A phenylalanine sits on a loop of the target, a TfoX family protein from Sphingobacterium, and the framework of the starting nanobody gathers around its ring. The rest of the site mixes methionines and tyrosines with polar side chains. All structures and changes in binding described here come from computation, not experiment.

Target sequence: MAYNNELVNRVRERLSLEDNMEVEEKKMFSGLSFLVNGKMCINISHDNLMCRYNAELEDEVSGKKGFLPMMMKGKQLKGYCYVEPSGFQKSDDFEYWIKTCLDYNPSAKASKKKM

Starting nanobody: QVQLVESGGGLVQPGGSLRLSCAASGSTDGIEEMGWYRQAPGEQRESVASMFYSGRAYYADSVKGRFTISRDNAKNTVALQMNSLKPEDTAVYYCHAQALEDGGFPDYWGQGTQVTVSS

Computed backbone of the complex, before any changes:
């Protein structure tokens, strides 16, 4: 109900194929977050992916099947989106979203933590 | 910082109705998702219903068709209309909000309101 475990497993398996990455899973009450190298990369929310992407790619990303904008105060928050199941049923589409998130991750801001 | 205050809990007979309400205050600009979780004695806290800022709603299978979530974005409130209540709906109901803050989506919780469904 809160989030789809089958989708979590699918993302986990895909990320396990990447070399030289530190992957951490953080359980939230409304979802599960995959942190890559200490930075939030891709989440599961209900049956959706929640993707963090390079906002400069907005025109490309917003045209993809299953794209759902993240809204805040009635405006789209570019750089974050949901992807509904229709947008990742095919393996090529799923791969697109995984790569899109991974490509942005080195540029992503880390959570504010003091060492 | 987001503060959540619930109201509307109580004692009701099976088949009855209750309406829960929750108001958010503080740093509310980043709130994306608001909803309701519940916890019965000896059980884990479970999702009941939630709604994105856009109005897209999600429901647990056990409450689908009986409960309706609604949200007033201008007032930062979320409500849960609970109809056809059953004894198994007895729980403490918690308002929940998830907000975007500095690259993360922290969870915020109310203190909870008791709902008791009993003869």
């Amino acid at each position: 109900m809160a989030y789809n475990n089958e989708l979590v497993n699918r993302v986990r398996e895909r990320l396990s194929l990447e070399d030289n990455m530190e992957v951490e899973e953080k359980k939230m009450f409304s979802g599960l977050s995959f942190l890559v190298n200490g930075k939030m990369c891709i989440n599961i929310s209900h049956d959706n992916l929640m993707c963090r992407y390079n906002a400069e790619l907005e025109d490309e990303v917003s045209g993809k099947k299953g794209f759902l904008p993240m809204m805040m105060k009635g405006k789209q928050l570019k750089g974050y989106c949901y992807v509904e199941p229709s947008g990742f049923q095919k393996s090529d589409d799923f791969e697109y979203w995984i790569k899109t998130c991974l490509d942005y991750n080195p540029s992503a801001k880390a959570s504010k933590k003091k060492m | 910082q987001v503060q959540l205050v619930e109201s509307g809990g109580g004692l009701v007979q099976p088949g009855g109705s209750l309406r829960l309400s929750c108001a958010a205050s503080g740093s509310t600009d980043g709130i994306e998702e608001m909803g309701w979780y519940r916890q019965a004695p000896g059980e884990q806290r479970e999702s009941v219903a939630s709604m994105f800022y856009s109005g897209r709603a999600y429901y647990a299978d056990s409450v689908k068709g009986r409960f309706t979530i609604s949200r007033d974005n201008a007032k930062n409130t979320v409500a849960l209309q609970m109809n056809s209540l059953k004894p198994e709906d007895t729980a403490v109901y918690y308002c929940h909000a998830q907000a975007l803050e500095d690259g993360g989506f922290p969870d915020y919780w109310g203190q909870g309101t008791q709902v008791t469904v009993s003869s």

Residues are numbered sequentially along each chain, not by an antibody scheme. The loop phenylalanine is target F29, held by binder Y37, R45 and W109. Each round mutates the template, meaning the best binder so far.

Round 1 changes F to Y at position 52 in CDR2, where the ring lies against target H46 and Y82. Predicted affinity rises, and the variant becomes the template. The tyrosine keeps both contacts, reaches target L68 and hydrogen-bonds to target S45 and N48. Its hydroxyl probably helps by finding polar partners on these strands without giving up the ring's packing.

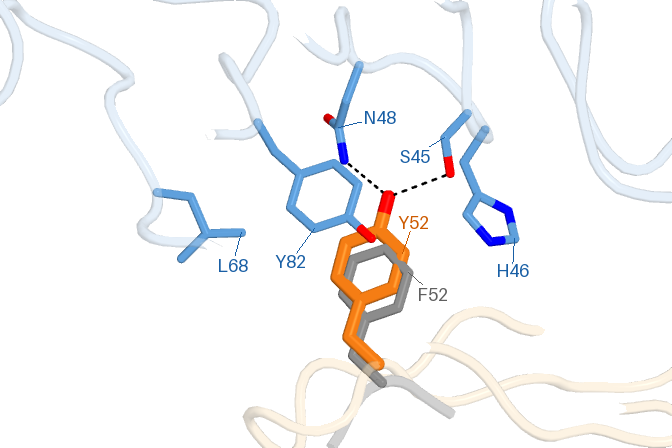
F to Y at position 52, with the old side chain gray, the new one orange, and target S45, H46, N48, L68 and Y82 blue. Each close-up shows one of several predicted models, with close polar atoms joined by dashes; the text goes by what most predictions agree on, which may be fewer bonds.

Round 2 makes the opposite exchange nearby, Y to F at position 58. This tyrosine rests on target H46 and hydrogen-bonds to target N48. Computed binding is about the same, so the template stands. F58 retains the histidine contact without the hydrogen bond, suggesting that this hydroxyl is worth less than the one at position 52.

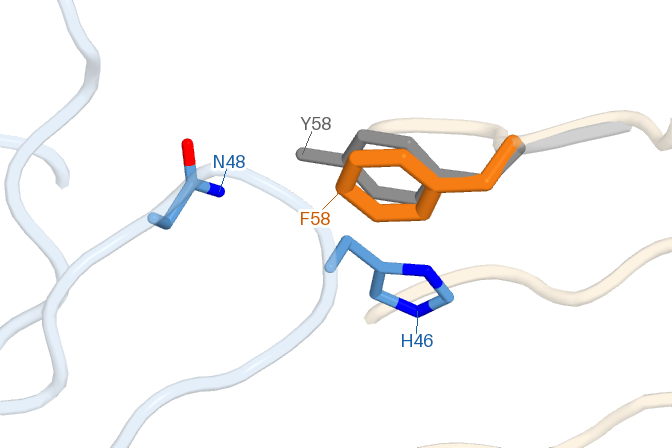
Y to F at position 58, beside target H46 and N48.

Round 3 reverses a charge in CDR3, E to K at position 101, where the glutamate has no lasting contact with the target. Predicted affinity hardly moves, and E101 stays. The lysine finds no steady partner either, which probably explains the indifference.

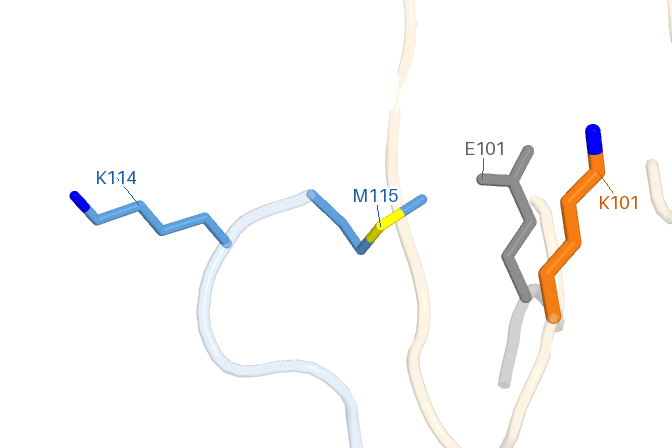
E to K at position 101, with target K114 and M115.

Round 4 combines S to G at position 50, Y to I at 58, Q to T at 98 and F to S at 105. Binder S50 and Y58 both meet target H46, Q98 hydrogen-bonds to target S30, and F105 lies among target M28, M40, M50 and M70. Computed binding goes down sharply, and the set is dropped. I58 still touches the histidine, but the hydrogen bonds from positions 50, 58 and 98 disappear, and S105 only grazes the target. Removing a ring from the methionine cluster is a likely cost, though its share cannot be separated.

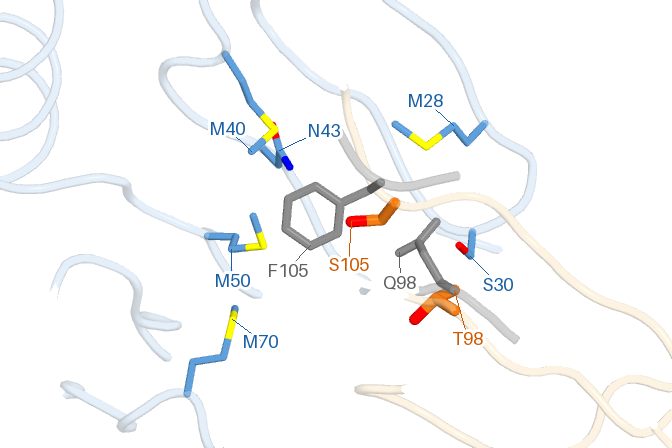
F to S at position 105 and Q to T at 98, with target M28, S30, M40, N43, M50 and M70.

Round 5 tests Q to I at position 98 alone, replacing the amide that bonds to target S30. Predicted affinity holds level, and the template is unchanged. Isoleucine leans against the same serine, so nonpolar contact appears able to stand in for that hydrogen bond.

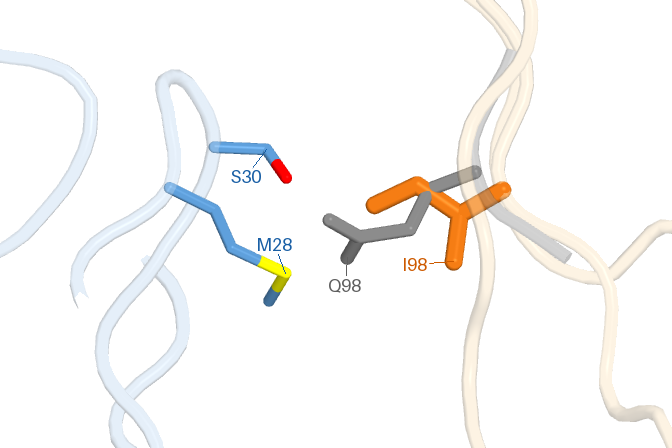
Q to I at position 98, near target M28 and S30.

Round 6 introduces E to T at position 32, S to I at 54 and G to D at 103. E32, in CDR1, touches target M70 and hydrogen-bonds to target Y82, while the other two only skim the surface. The combination is predicted to strengthen binding, and all three mutations enter the template. T32 keeps the methionine contact, I54 settles against target L68 and M71, and D103 remains peripheral. Binder D107 also gains a hydrogen bond to target S30. Covering a hydrophobic patch with isoleucine is a plausible source of the gain, but no variant isolates it.

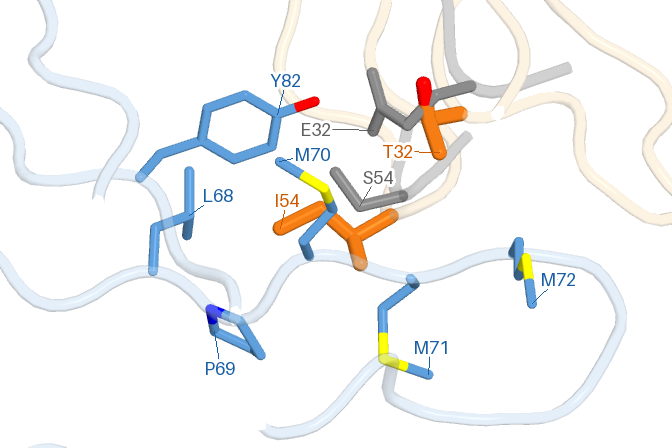
E to T at position 32 and S to I at 54, with target L68, P69, M70, M71, M72 and Y82.

Round 7 changes T to S at position 32, Y to E at 52, F to S at 105 and D to N at 107. T32 and F105 touch target methionines, Y52 bonds to target S45 and N48, and D107 bonds to target S30 and the F29 backbone. Predicted affinity is far lower, and the template stays. The model cannot place this binder reliably, so no new contacts can be read. Losing two well-packed aromatic rings may be responsible.

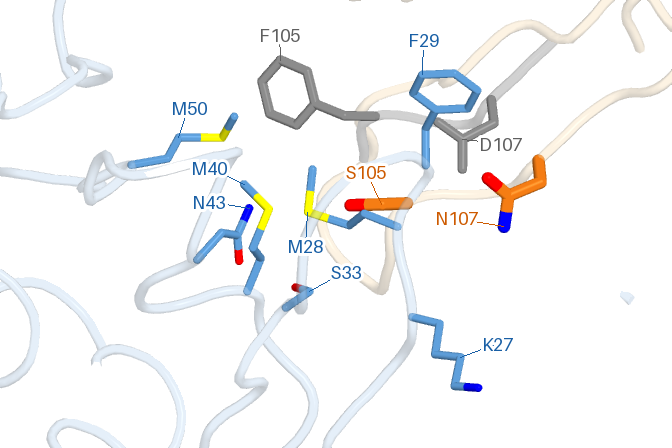
F to S at position 105 and D to N at 107, with target residues including M28, F29, M40 and M50.

Round 8 alters four aromatic residues: Y to F at position 52, Y to I at 53, Y to T at 58 and F to M at 105. Y53 lies along target M71, M72 and K73 and bonds to the backbone of target G74. Y52 and Y58 share target H46 and N48, and F105 occupies the methionine cluster. These mutations are expected to reduce affinity greatly and are not kept. M105 still sits among the methionines, but F52 makes no hydrogen bonds, I53 reaches only target M71, and T58 loses steady contact. The damage may therefore lie largely in CDR2.

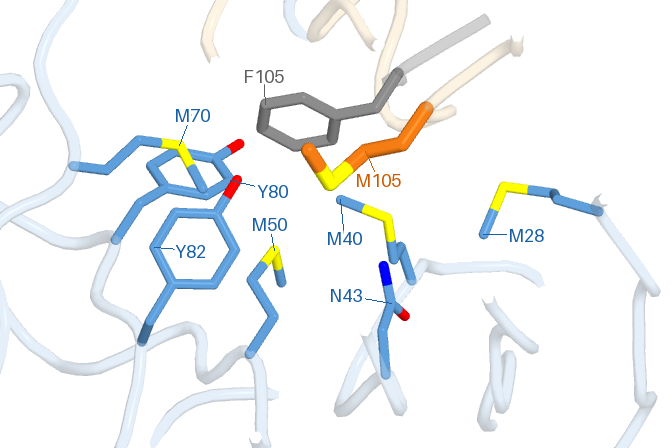
F to M at position 105, among target M28, M40, N43, M50, M70, Y80 and Y82.

Round 9 substitutes G to N at position 30, a CDR1 residue that just brushes target M72. Computed binding is essentially unchanged, so the glycine remains. Asparagine makes fuller contact with that methionine, but a polar amide probably gains little from a nonpolar neighbor.

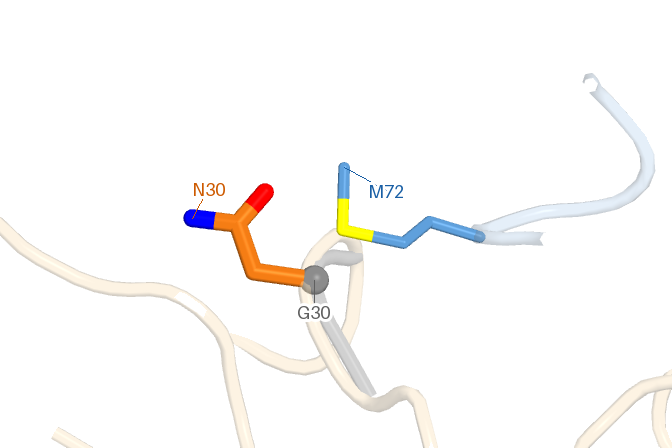
G to N at position 30, next to target M72.

Round 10 brings together S to D at position 50, Y to S at 53 and R to S at 56. S50 is close to target H46, Y53 follows the target loop from M71 to G74, and R56 rests on target L68 while forming a salt bridge with target E84. Predicted affinity falls steeply, and none is adopted. D50 presses on the histidine, but both serines scarcely reach the target. They seem too short to replace the lost packing and polar bonds.

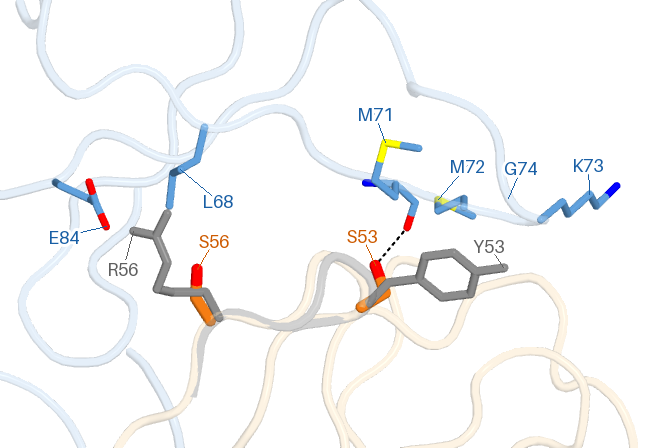
Y to S at position 53 and R to S at 56, with target L68, M71, M72, K73, G74 and E84.

Round 11 tries I to V at position 54, Q to L at 98, L to D at 100 and D to P at 103. I54 covers target L68 and M71, Q98 bonds to target S30, L100 meets target M72 and L77, and D103 grazes target S111. Computed binding goes far down, leaving the template in place. V54 loses its hold, L98 and P103 make only glancing contact, and D100 puts a carboxylate against the leucine's nonpolar partners. Both the uncovered patch and the cost of stripping water from that charge could contribute.

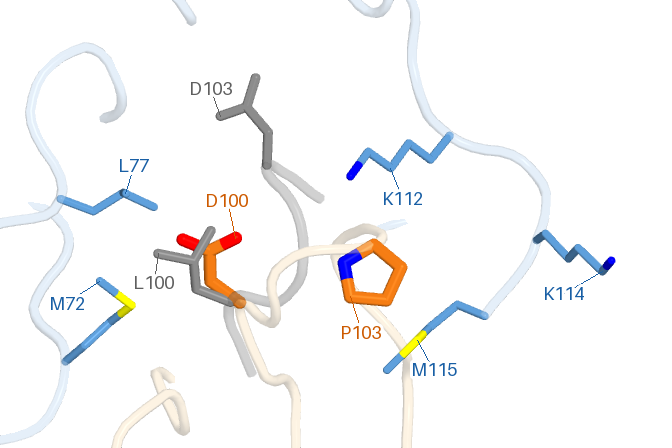
D to P at position 103 and L to D at 100, with the old binder laid onto the new pose beside target M72, L77, K112, K114 and M115.

Round 12 changes Y to A at position 53, R to L at 56, F to E at 105 and D to R at 107. The old residues engage, respectively, the target's M71 loop, E84, methionine cluster and F29 loop. The set is predicted to weaken binding severely and is discarded. The binder shifts: E105 bonds to target N43 instead of packing among methionines, A53 touches only target M71, and L56 and R107 lose their predecessors' polar bonds. Several anchors probably fail together.

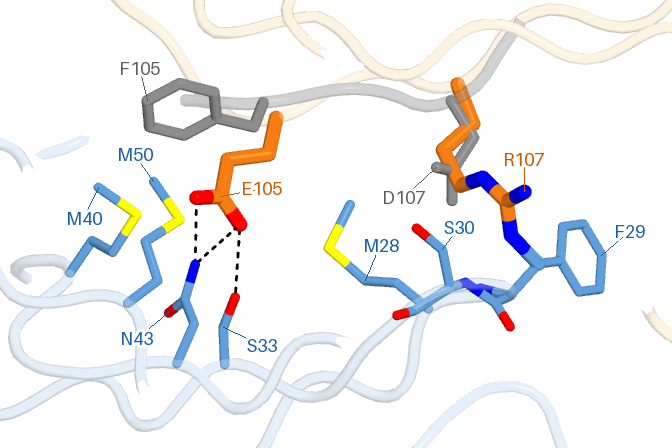
F to E at position 105 and D to R at 107, with target residues including F29, S30, M40, N43 and M50.

Round 13 combines D to S at position 29, Y to M at 53, I to F at 54 and Y to R at 58. D29 forms a salt bridge with target K73, Y53 and I54 share target M71, and Y58 meets target H46 and N48. Predicted affinity is lower, and the template is retained. F54 adds contact with target Y82, and R58 pairs with target D47, but S29 loses the salt bridge and M53 keeps only target M71. The looser hold on the target's K73 loop may outweigh the additions.

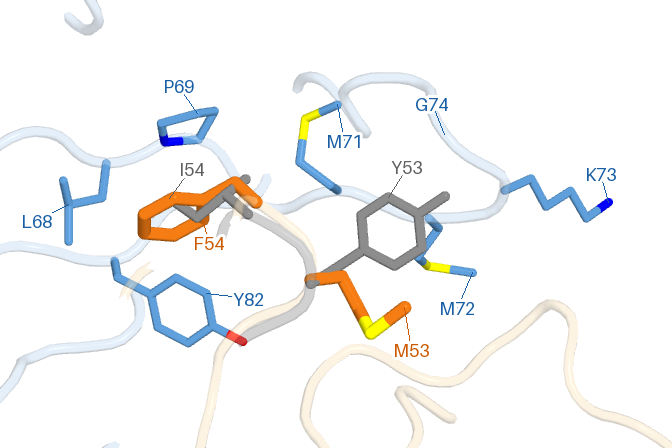
I to F at position 54 and Y to M at 53, with target residues including L68, M71, K73, G74 and Y82.

Round 14 introduces T to A at position 32, Y to L at 58, D to E at 102 and D to Y at 107. T32 touches target M70, Y58 rests on target H46, D102 skims target K112, and D107 bonds to the target's F29 loop. Computed binding goes down markedly, and the mutations are set aside. No dependable binding arrangement emerges, so contacts cannot explain the loss. One possibility is that a bulky ring fits poorly where aspartate made hydrogen bonds.

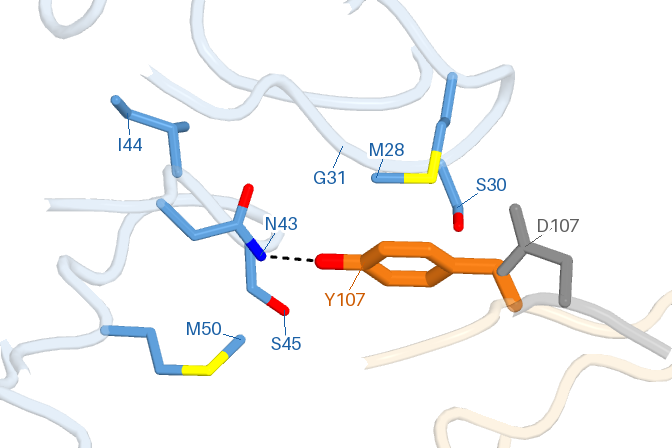
D to Y at position 107, with target residues including M28, S30, G31 and N43.

Round 15 makes a single mutation, R to F at position 56, where arginine touches target L68 and pairs with target E84. Predicted affinity falls, so R56 stays. The ring contacts target L68 and Y82 but cannot form the salt bridge, and binder Y53 loses its packing against target M72 and K73. Arginine appears to suit this spot by offering both a nonpolar stem and a charged tip.

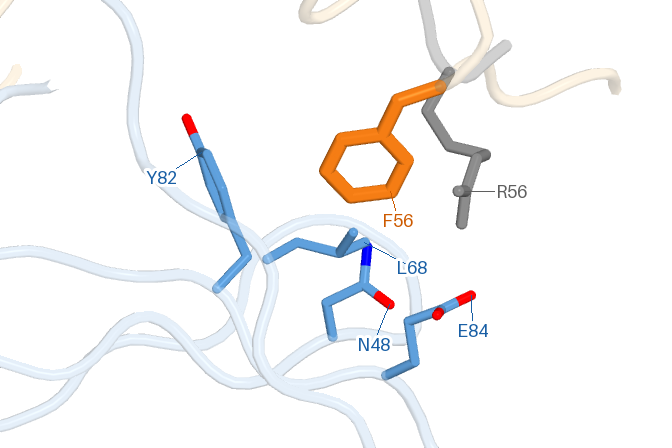
R to F at position 56, with target N48, L68, Y82 and E84.

Round 16 tests Y to S at position 53, I to P at 54, Y to F at 58 and D to L at 107. Y53 and I54 flank target M71, Y58 bonds to target N48, and D107 bonds to target F29 and S30. The group is expected to reduce affinity substantially and is not carried forward. S53 now meets target L68 and P69, P54 keeps target M71, F58 keeps target H46, and L107 touches target F29 without hydrogen bonding. Since F58 alone makes little difference in round 2, the other mutations are the likelier causes.

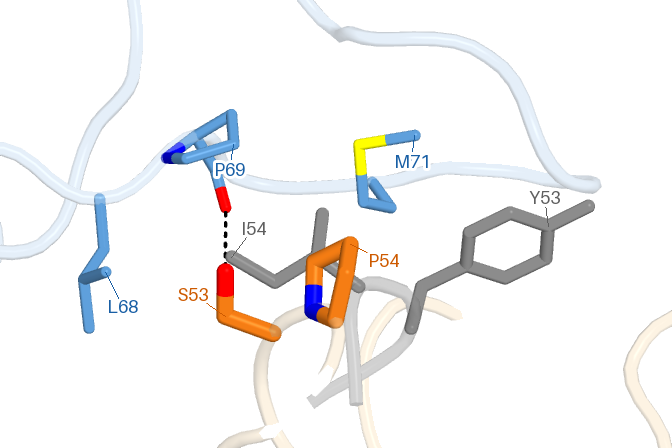
Y to S at position 53 and I to P at 54, with the old binder laid onto the new pose beside target L68, P69 and M71.

Round 17 changes G to N at position 30, Q to F at 98, G to L at 104 and P to A at 106. Q98 bonds to target S30, G30 and P106 only brush the target, and G104 has no steady partner. Computed binding goes up, and all four join the template. L104 reaches target K26, L35, S111 and K113, while F98 lies against target M28 and S30. N30 and A106 remain marginal. Added CDR3 packing, probably including the nonpolar stems of the lysines, is the likely benefit, although no single mutation can be credited.

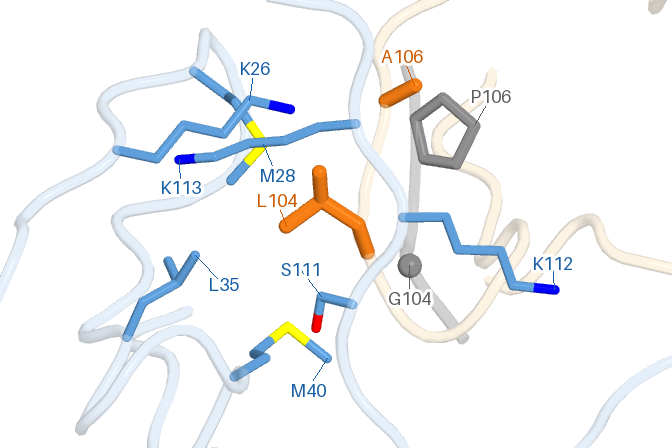
G to L at position 104 and P to A at 106, with target K26, M28, L35, M40, S111, K112 and K113.

Round 18 combines I to V at position 31, T to P at 32 and Y to L at 58. I31 grazes target M71 and M72, T32 touches target M70 and M72, and Y58 meets target H46 and N48. Predicted affinity is lower, and the template stands. The CDR1 contacts change little, but L58 loses the bond to target N48, and binder S50 loses its bond to target H46. Because the first bond seems dispensable in round 2, the missing ring or proline's backbone constraint may matter more.

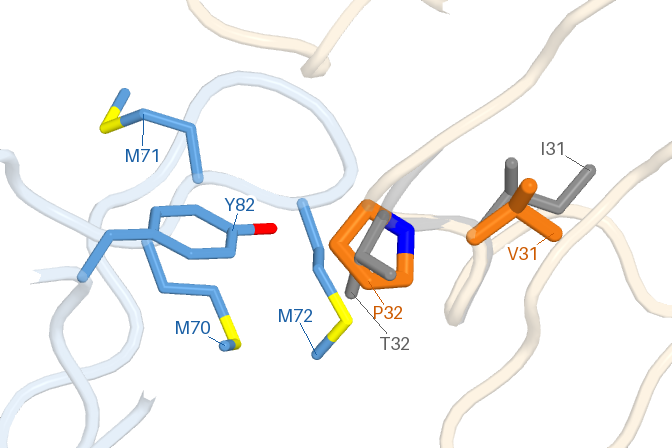
T to P at position 32 and I to V at 31, with target M70, M71, M72 and Y82.

The best design is the template from round 17, which carries the mutations of rounds 1, 6 and 17. Its predicted affinity is far higher than that of the starting nanobody, and its interface is modelled with confidence.

Final nanobody: QVQLVESGGGLVQPGGSLRLSCAASGSTDNITEMGWYRQAPGEQRESVASMYYIGRAYYADSVKGRFTISRDNAKNTVALQMNSLKPEDTAVYYCHAFALEDDLFADYWGQGTQVTVSS

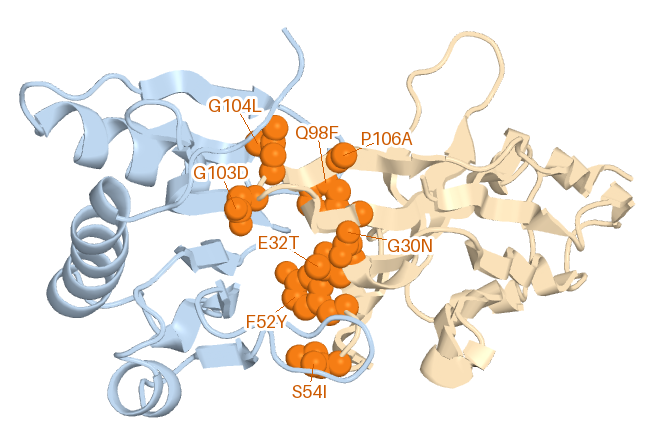
The final complex, with the target pale blue, the binder pale orange and the side chains that differ from the start as orange spheres.

Against this target, the predictions favor aromatic anchors supported by hydrophobic packing. Binder F105 fills the methionine cluster, Y53 follows the target loop from M71 to G74, and Y52 pairs ring contact with hydrogen bonds to target S45 and N48. Position 58 appears to want a ring against target H46, with the hydroxyl optional. Large nonpolar residues at binder positions 54, 98, 100 and 104 extend the packing, though the case for them rests on grouped mutations.

Around these anchors, the predictions favor keeping binder R56 opposite target E84, D29 opposite target K73, and D107 beside the framework residues that enclose target F29. They disfavor combinations that shrink the aromatic anchors, place carboxylates on the methionine-rich surfaces or trade established polar bonds for bulk alone.